# Tuning a minibinder against Tripartite motif-containing protein 2

The target was Tripartite motif-containing protein 2 from Pinctada imbricata.

Target sequence: MLVALCSDFTKKITSESYGEIYNINNKGGIIKKYINTEGDKDKLFVNPCRIAQNINLDLCVVDWVDKEFRSRLVVVSVTSKRRFTYTGQPALKKKFSSDDVICDQHGRILLTDDYNNAVHLLSEDGHFLQYLLTEQSTLRRPRCLGLHGDTLWVGCDKSVVRVYKYKDVEN

Starting binder: MQAIILSRRHGEPVLRVQLDARAAVEHREEIQSFYERLRRGEGNAKEILEELVQFVVEIERRQ

In silico complex, binder last:
């Protein structure tokens, strides 16, 4: 089981805030910590809001880095090393802002982007593949994702749920 | 994967508890109660979180 915390979750986010993730065993003991190592000046996490484990056992963490929810995807290996970060595409018109992450059966990573009304699709190594959904898919303010079979559910603002076909590349 | 996630949004805590669908429905009221205690900001947030961790650990052990 994972426990993800912002250091001051009862207080406002500040420049001193940092995120921590713990792996907990079935007796409540800490097995592993995903925290800054000594000597690192960059925070590993600031304000983690969502976690998914990929089929390759990577942890995919959506991290809010400021008060306006500018986001990054932080991907860490089972050895607690940062593999990569994703901050959106350079051509984005607005800040990348994500509320959810899921992984498919091929290790691809799906991210909401509510400010840009989009769902981003990445490879398991963090390479951008495509916008899976955009405003042309009538998508507005996506906030959460669900994947079951070939059906993708997207939760939007105002309690709207939209349903789309999601097909494996190999099928 | 089971997870407990405490983040901040607009000066308020946001709790997400990731469980399988059956466990999430079965324990919905208890999880909401933990969230309400944390959201009110009263008393010992660390103790509330520790109770929630133990609660989720017990769900996992019974599966």

Every structure and effect described here was computed, not measured.

## Pro13 to Ala, Gln18 to Asn, Glu60 to Met

In the binder's second strand, Pro13 grazed target Phe9, while Gln18 lay against target Arg50 and hydrogen-bonded to the backbone of target Ile51. Glu60, in the binder's second helix, brushed target Met1.

Evaluating these substitutions suggested far poorer binding. No reliable complex emerged, so the contacts could not say why, and the starting design remained the current lead.

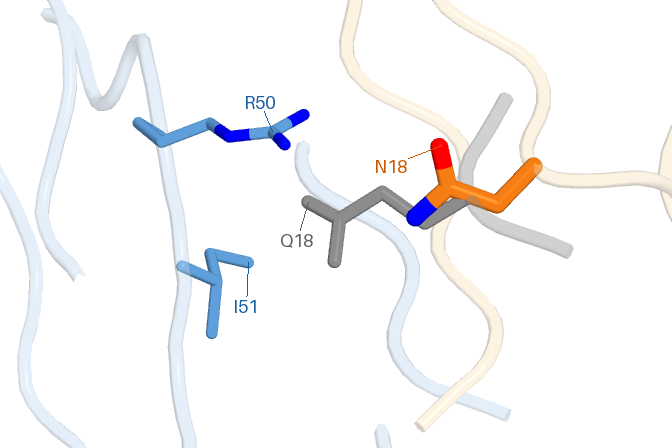
Binder Gln18 to Asn, old side chain gray and new orange, with target Arg50 and Ile51 in blue. Throughout, dashed lines are the polar contacts of just the one model drawn; the text follows the consensus of the predictions, so the two can differ.

## Gln2 to Asn, Glu12 to Arg

Gln2, in the binder's opening loop, paired its backbone with target Leu2. Glu12, in its second strand, had no steady partner.

The variant outperformed the current lead in the prediction, and both substitutions were kept. Asn2 preserved the pairing, Arg12 found no lasting contact, and binder Ser7 gained a hydrogen bond to the backbone of target Pro48, though some packing elsewhere disappeared. Any benefit may have been indirect.

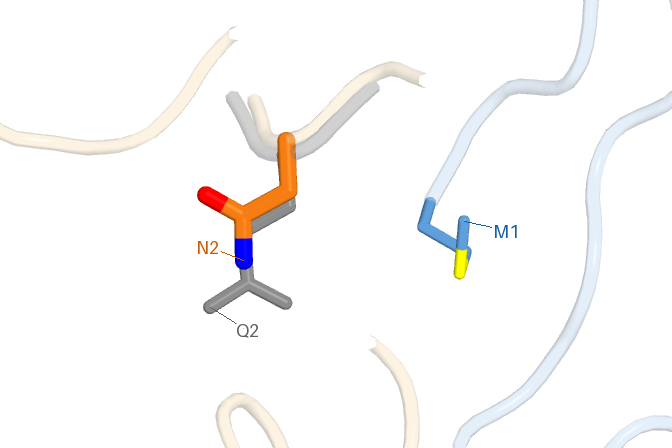
Binder Gln2 to Asn beside target Met1.

## Arg9 to Gln, Arg16 to Asn

Binder Arg9 rested on target Trp64 and Phe69 and formed a salt bridge with Asp99. Binder Arg16 lay against target Arg50 and bonded to the backbones of Cys49 and Asp99. Each sat near a target arginine.

With both replaced, the modelled binder appeared to bind far less tightly and had no dependable placement. Perhaps those contacts outweighed any relief from charge repulsion.

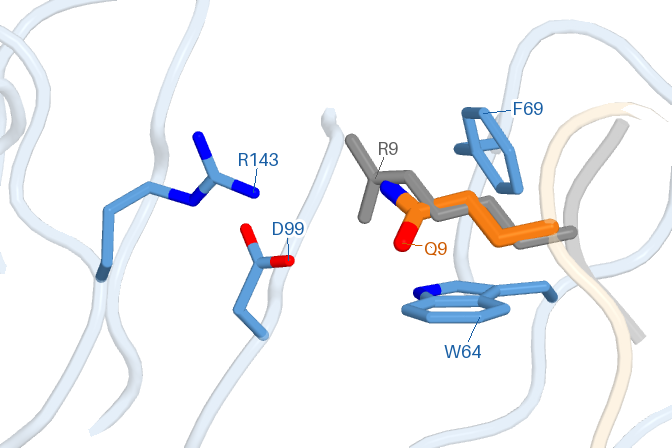
Binder Arg9 to Gln among target Trp64, Phe69, Asp99 and Arg143.

## Arg8 to Asn, Gln18 to Arg

Arg8, in the binder's first strand, touched target Cys6, Phe9 and Ile13 and hydrogen-bonded with Phe9, Lys11 and Asn47. Binder Gln18 held the backbone of target Ile51.

Following these substitutions, the binder was predicted to bind more strongly and became the current lead. Asn8 kept those contacts, except that one bond moved from the backbone of target Phe9 to that of Asp8. Arg18 retained the Ile51 bond despite nearby target Arg50. A compact amide may have suited the target's loop, but neither substitution was tested alone.

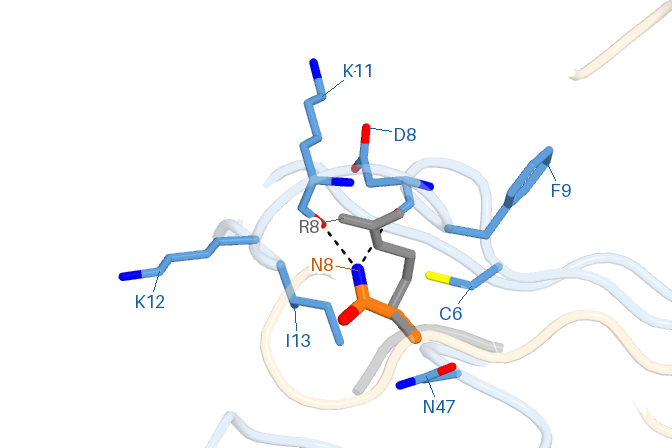
Binder Arg8 to Asn among target Asp8, Phe9, Lys11 and Asn47.

## Leu6 to Tyr, Leu38 to His

Binder Leu6 paired its backbone with target Ala4 and Cys6 and nestled against Leu5 and Phe9. Leu38, in the binder's first helix, grazed that same Phe9.

The calculation suggested far poorer binding, without a credible arrangement. Tyrosine may have been too bulky for this hydrophobic spot.

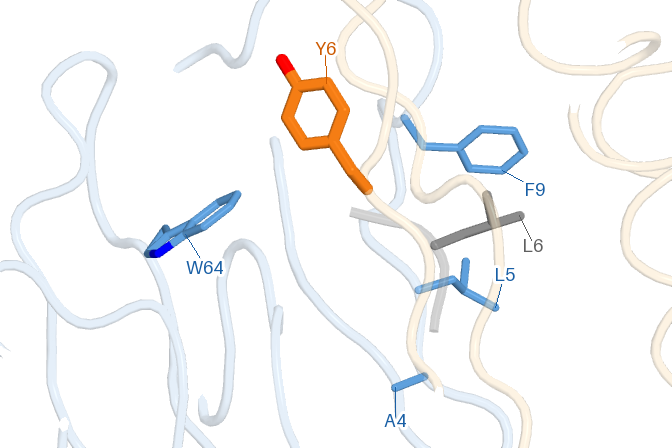
Binder Leu6 to Tyr, overlaid on the earlier pose, with target Leu5 and Phe9.

## Ala3 to Ser, Asn8 to Asp

Binder Ala3 brushed target Leu2, while binder Asn8 bonded to the backbones of target Asp8 and Lys11.

This variant was predicted to fall far below the current lead, and its position was unresolved. Aspartate lacks asparagine's hydrogen-bond donor, a plausible handicap beside backbone carbonyls.

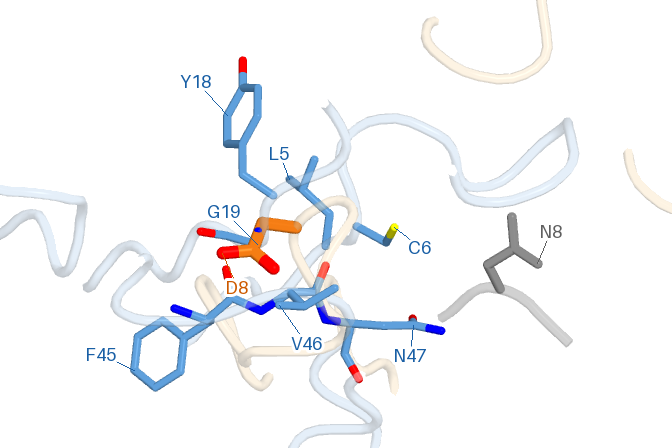
Binder Asn8 to Asp, overlaid on the earlier pose, with target Cys6 and Asn47.

## Pro13 to Ser, Arg61 to Tyr

Binder Pro13 now leaned on target Phe9. Arg61, near the binder's end, bonded to the backbone of target Asn26.

With these substitutions, predicted binding was far looser and no clear complex formed. Losing either the proline ring or the arginine's bond could have contributed.

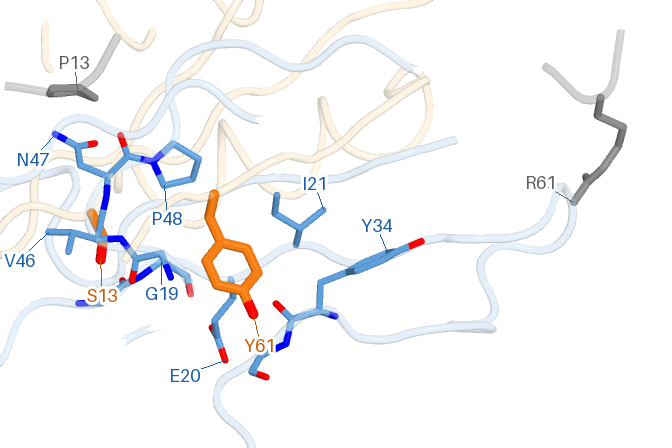
Binder Pro13 to Ser and Arg61 to Tyr, overlaid on the earlier pose, with target Tyr18, Tyr34 and Phe45.

## Ala3 to Thr, Ala45 to Pro, Val57 to Ala

Binder Ala3 skimmed target Leu2. Along the binder's second helix, Ala45 met target Phe9, and Val57 met target Asn26 and Lys27.

After these substitutions, computed binding was much weaker. Thr3 settled against Leu2 and Pro45 still met Phe9, but Ala57 hardly reached the target, and binder Ser7 lost contacts. Shrinking position 57 may have loosened the helix's hold.

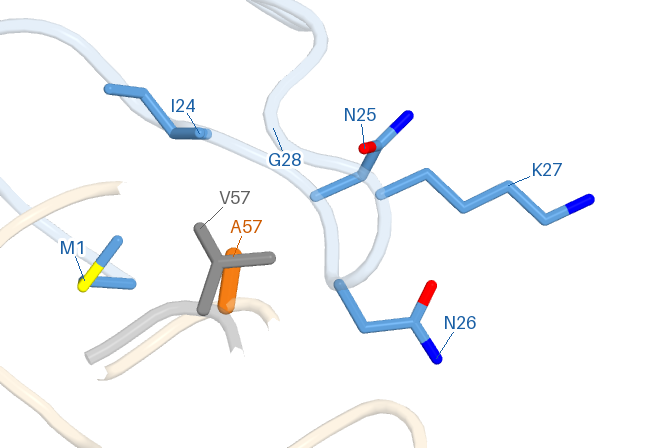
Binder Val57 to Ala beside target Met1, Asn26 and Lys27.

## Ile5 to Phe, Arg18 to Trp, Arg61 to His

Binder Ile5 sat among target Ala4, Cys49, Arg50 and Ile51. The two binder arginines bonded to the backbones of target Ile51 and Asn26, respectively.

Modelling suggested far poorer binding and gave no trustworthy placement. Aromatic rings may have crowded the area around target Ile51.

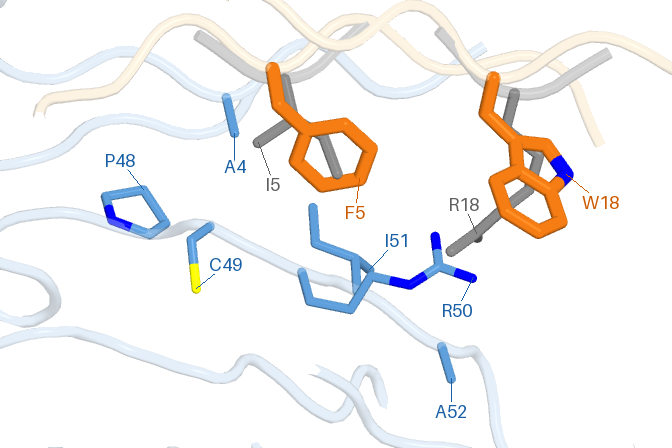
Binder Ile5 to Phe and Arg18 to Trp near target Ala4, Cys49, Arg50 and Ile51.

## Asn2 to Leu, Leu6 to Ala, Glu60 to Ser

Binder Asn2 and Leu6 paired with the target's first strand, with Leu6 also covering target Leu5 and Phe9. Binder Glu60 grazed target Met1.

The variant greatly underperformed the current lead in the prediction, with no settled pose. Alanine perhaps left the hydrophobic spot underfilled.

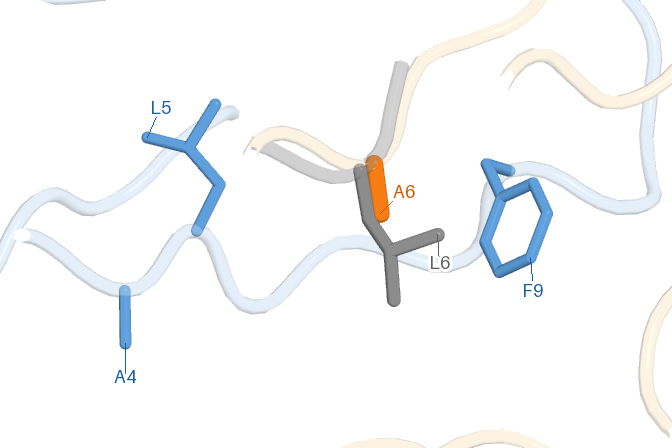
Binder Leu6 to Ala with target Ala4, Leu5 and Phe9.

## Arg12 to Tyr, Pro13 to Asn

Both binder residues met target Phe9, Arg12 only lightly.

With this pair replaced, the modelled binder appeared to hold far less tightly and could not be placed reliably. As in the earlier replacements of Pro13, its packing or backbone rigidity may have been missed.

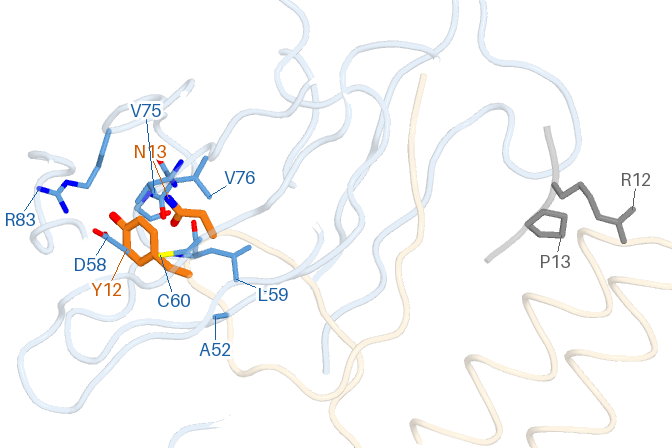
Binder Arg12 to Tyr and Pro13 to Asn, overlaid on the earlier pose, with target Leu59, Val75 and Arg83.

## Ile5 to Val, Val57 to Asn, Glu60 to Tyr

Binder Ile5 lay between target Ala4 and the Cys49–Ile51 stretch. Binder Val57 touched target Asn26 and Lys27, and binder Glu60 brushed target Met1.

Following these substitutions, predicted binding was far weaker. Val5 lost target Arg50, Asn57 lost target Lys27, and Tyr60 had no steady partner. Thinner packing was a plausible cause.

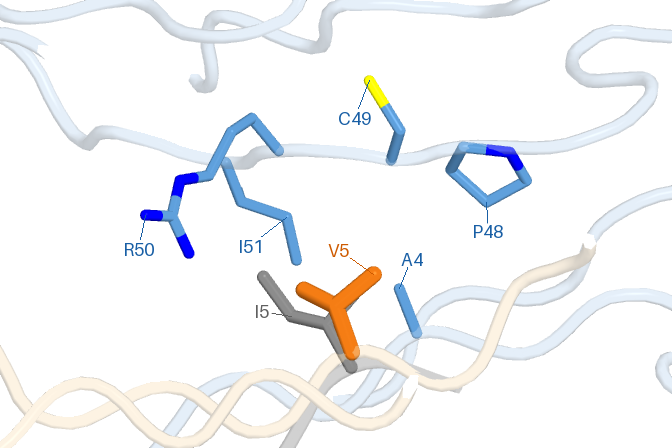
Binder Ile5 to Val among target Ala4, Cys49, Arg50 and Ile51.

## Ile5 to Ala, Arg9 to Leu, Leu38 to Ala

Binder Ile5 occupied that same niche, while binder Arg9 lay on target Phe69 and binder Leu38 grazed target Phe9.

The computation pointed to far poorer binding and left the complex undefined. Alanine may have been too small for the niche, although the other substitutions could also have mattered.

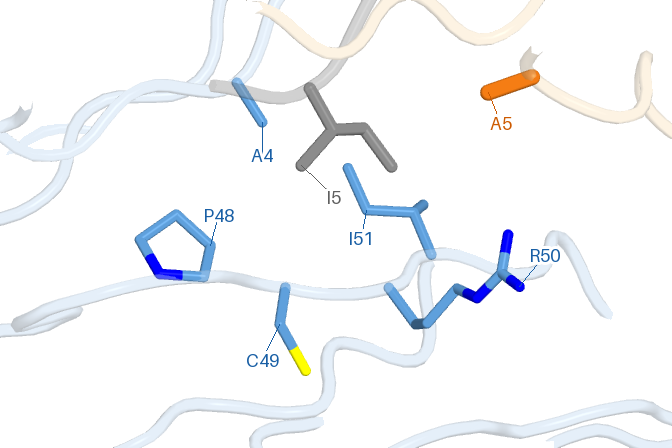
Binder Ile5 to Ala, overlaid on the earlier pose, with target Ala4, Cys49 and Ile51.

## Ala3 to Phe, Ile4 to Thr, Glu60 to Ala

Binder Ile4 touched target Met1 and paired its backbone with Leu2 and Ala4. Binder Ala3 and Glu60 made only glancing contacts.

This variant was predicted to trail the current lead badly, without a convincing pose. Added bulk beside lost hydrophobicity might have disturbed the strand pairing.

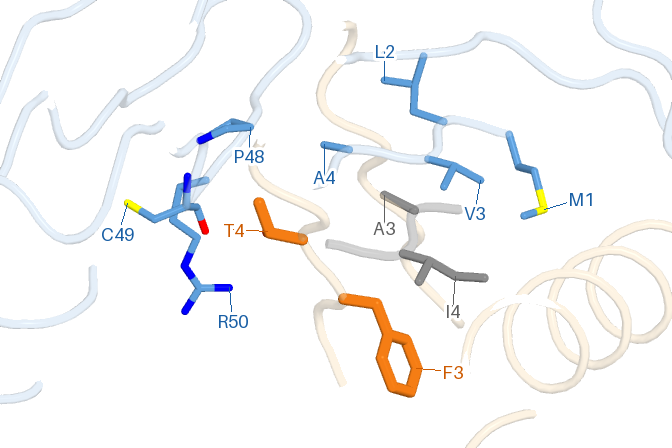
Binder Ile4 to Thr and Ala3 to Phe, overlaid on the earlier pose, with target Met1, Leu2 and Ala4.

## Ser7 to Gly, Asn8 to Tyr

Binder Ser7 touched target Cys49 and bonded to the backbone of Pro48. Binder Asn8 held the loop around target Phe9.

With these substitutions, expected binding was far less tight and the placement uncertain. Glycine may have loosened the strand, or tyrosine crowded the loop.

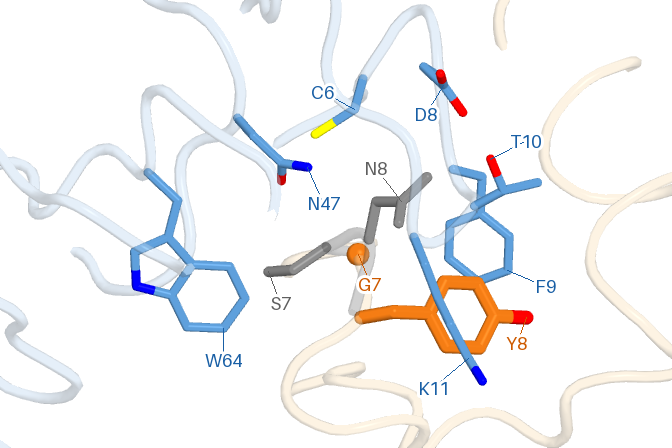
Binder Asn8 to Tyr and Ser7 to Gly near target Phe9, Asn47 and Trp64.

## Ile5 to Thr, His10 to Tyr, Ala45 to Pro

Binder Ile5 filled its niche beside target Cys49. His10, in a binder loop, rested on target Phe69, and binder Ala45 on target Phe9.

Following these substitutions, the binder was predicted to bind more strongly, and all were kept. Each preserved its packing, and Thr5 added a hydrogen bond to the backbone of Cys49. Binder Arg16 gained a bond to the backbone of target Asp99 and binder Arg18 a salt bridge with target Asp100, while binder Ser7 lost its bond.

Threonine's branched shape and hydroxyl may have suited a niche lined partly by backbone, though no substitution was isolated. Pro45 had also appeared in a much poorer variant.

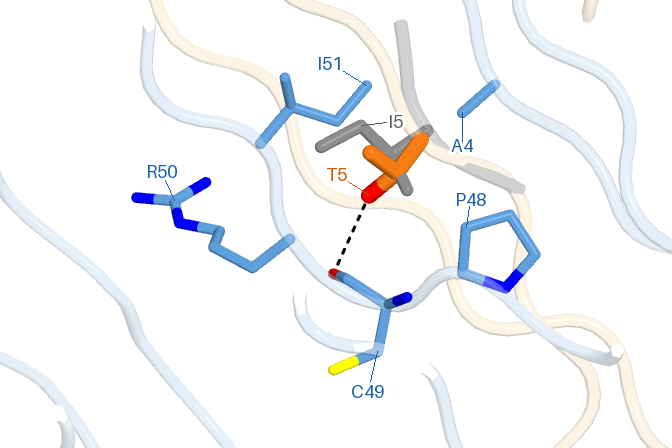
Binder Ile5 to Thr among target Ala4, Cys49, Arg50 and Ile51.

## Asn2 to Phe, Ser7 to Pro

Binder Asn2 paired with target Leu2, and binder Ser7 now touched target Cys49 and Trp64.

Evaluation suggested far poorer binding, with no reliable geometry. Proline, rigid and lacking a backbone amide hydrogen, may have distorted the strand.

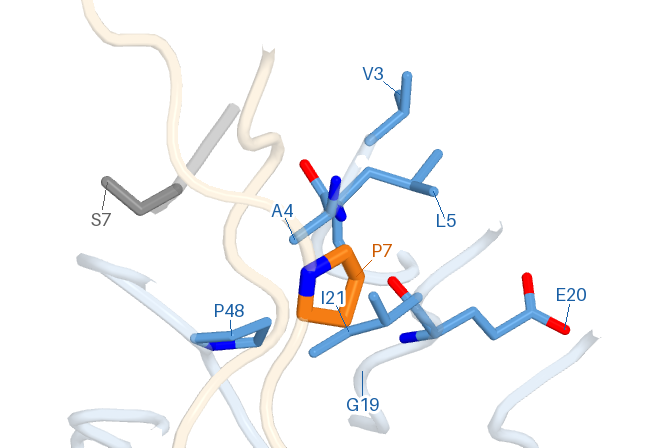
Binder Ser7 to Pro, overlaid on the earlier pose, with target Ala4, Leu5 and Pro48.

## Ala3 to Tyr, Val57 to Thr

Binder Ala3 skimmed target Leu2, while binder Val57 nestled among target Met1, Asn26, Lys27 and Gly28.

The variant fell far short of the current lead in the prediction and lacked a clear pose. Bulk at position 3 or polarity at 57 could have been responsible.

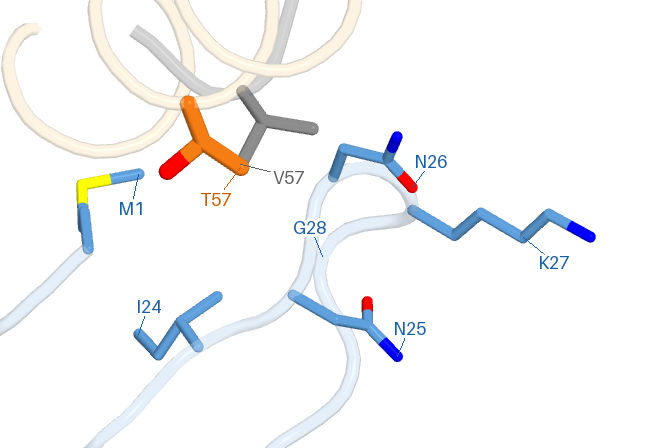
Binder Val57 to Thr, overlaid on the earlier pose, with target Met1, Asn26 and Lys27.

## Ile4 to Val, Asn8 to Ser

Binder Ile4 lay on target Met1. Binder Asn8 touched target Cys6, Phe9 and Ile13 and bonded with Asp8, Lys11 and Asn47.

With these substitutions, the modelled binder appeared to bind less tightly, so neither was kept. Val4 preserved its contacts, but Ser8 lost target Cys6, Ile13 and Asp8, and binder Lys46 also lost contacts. Serine was perhaps too short for the loop.

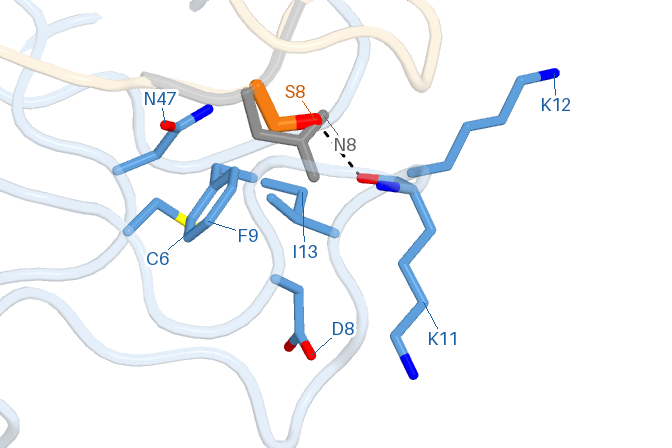
Binder Asn8 to Ser among target Cys6, Asp8, Phe9 and Ile13.

## What the predictions favored

The best design carried Gln2 to Asn, Ile5 to Thr, Arg8 to Asn, His10 to Tyr, Glu12 to Arg, Gln18 to Arg and Ala45 to Pro. It was predicted to bind far better than the start, with a confidently modelled interface.

Final binder: MNAITLSNRYGRPVLRVRLDARAAVEHREEIQSFYERLRRGEGNPKEILEELVQFVVEIERRQ

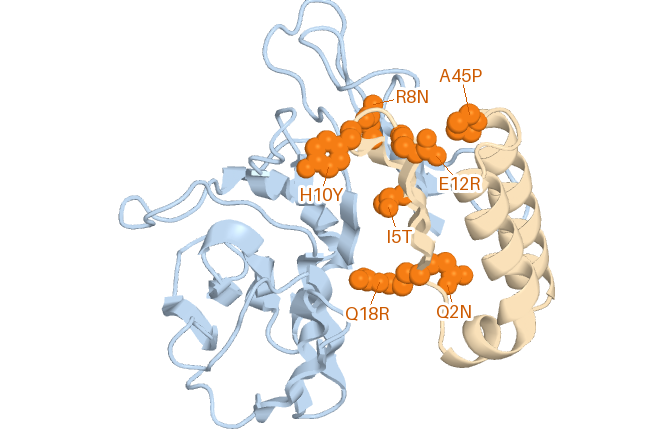
The final complex, target pale blue and binder pale orange, with substituted side chains as orange spheres.

The predictions favored a binder strand whose positions 2, 4 and 6 paired with the backbone of target Leu2, Ala4 and Cys6. Along that strand, they favored aliphatic Ile4 and Leu6, a threonine at 5 that both packed and hydrogen-bonded, a small serine at 7, and an asparagine at 8 to grip the loop around target Phe9.

Around this core, binder Tyr10 met target Phe69, binder Pro13 and Pro45 met target Phe9, and binder arginines 9, 16 and 18 engaged target Asp99 and Asp100. Hydrophobic residues on the binder's second helix, including Val57, covered target Met1 and its surroundings.

The predictions disfavored variants with aromatic rings at binder positions 3, 5, 6 or 8, alanine at 5 or 6, glycine or proline at 7, aspartate or serine at 8, or replacements of Arg9, Pro13 or Val57. Because substitutions always came in groups, each of these preferences remained an inference.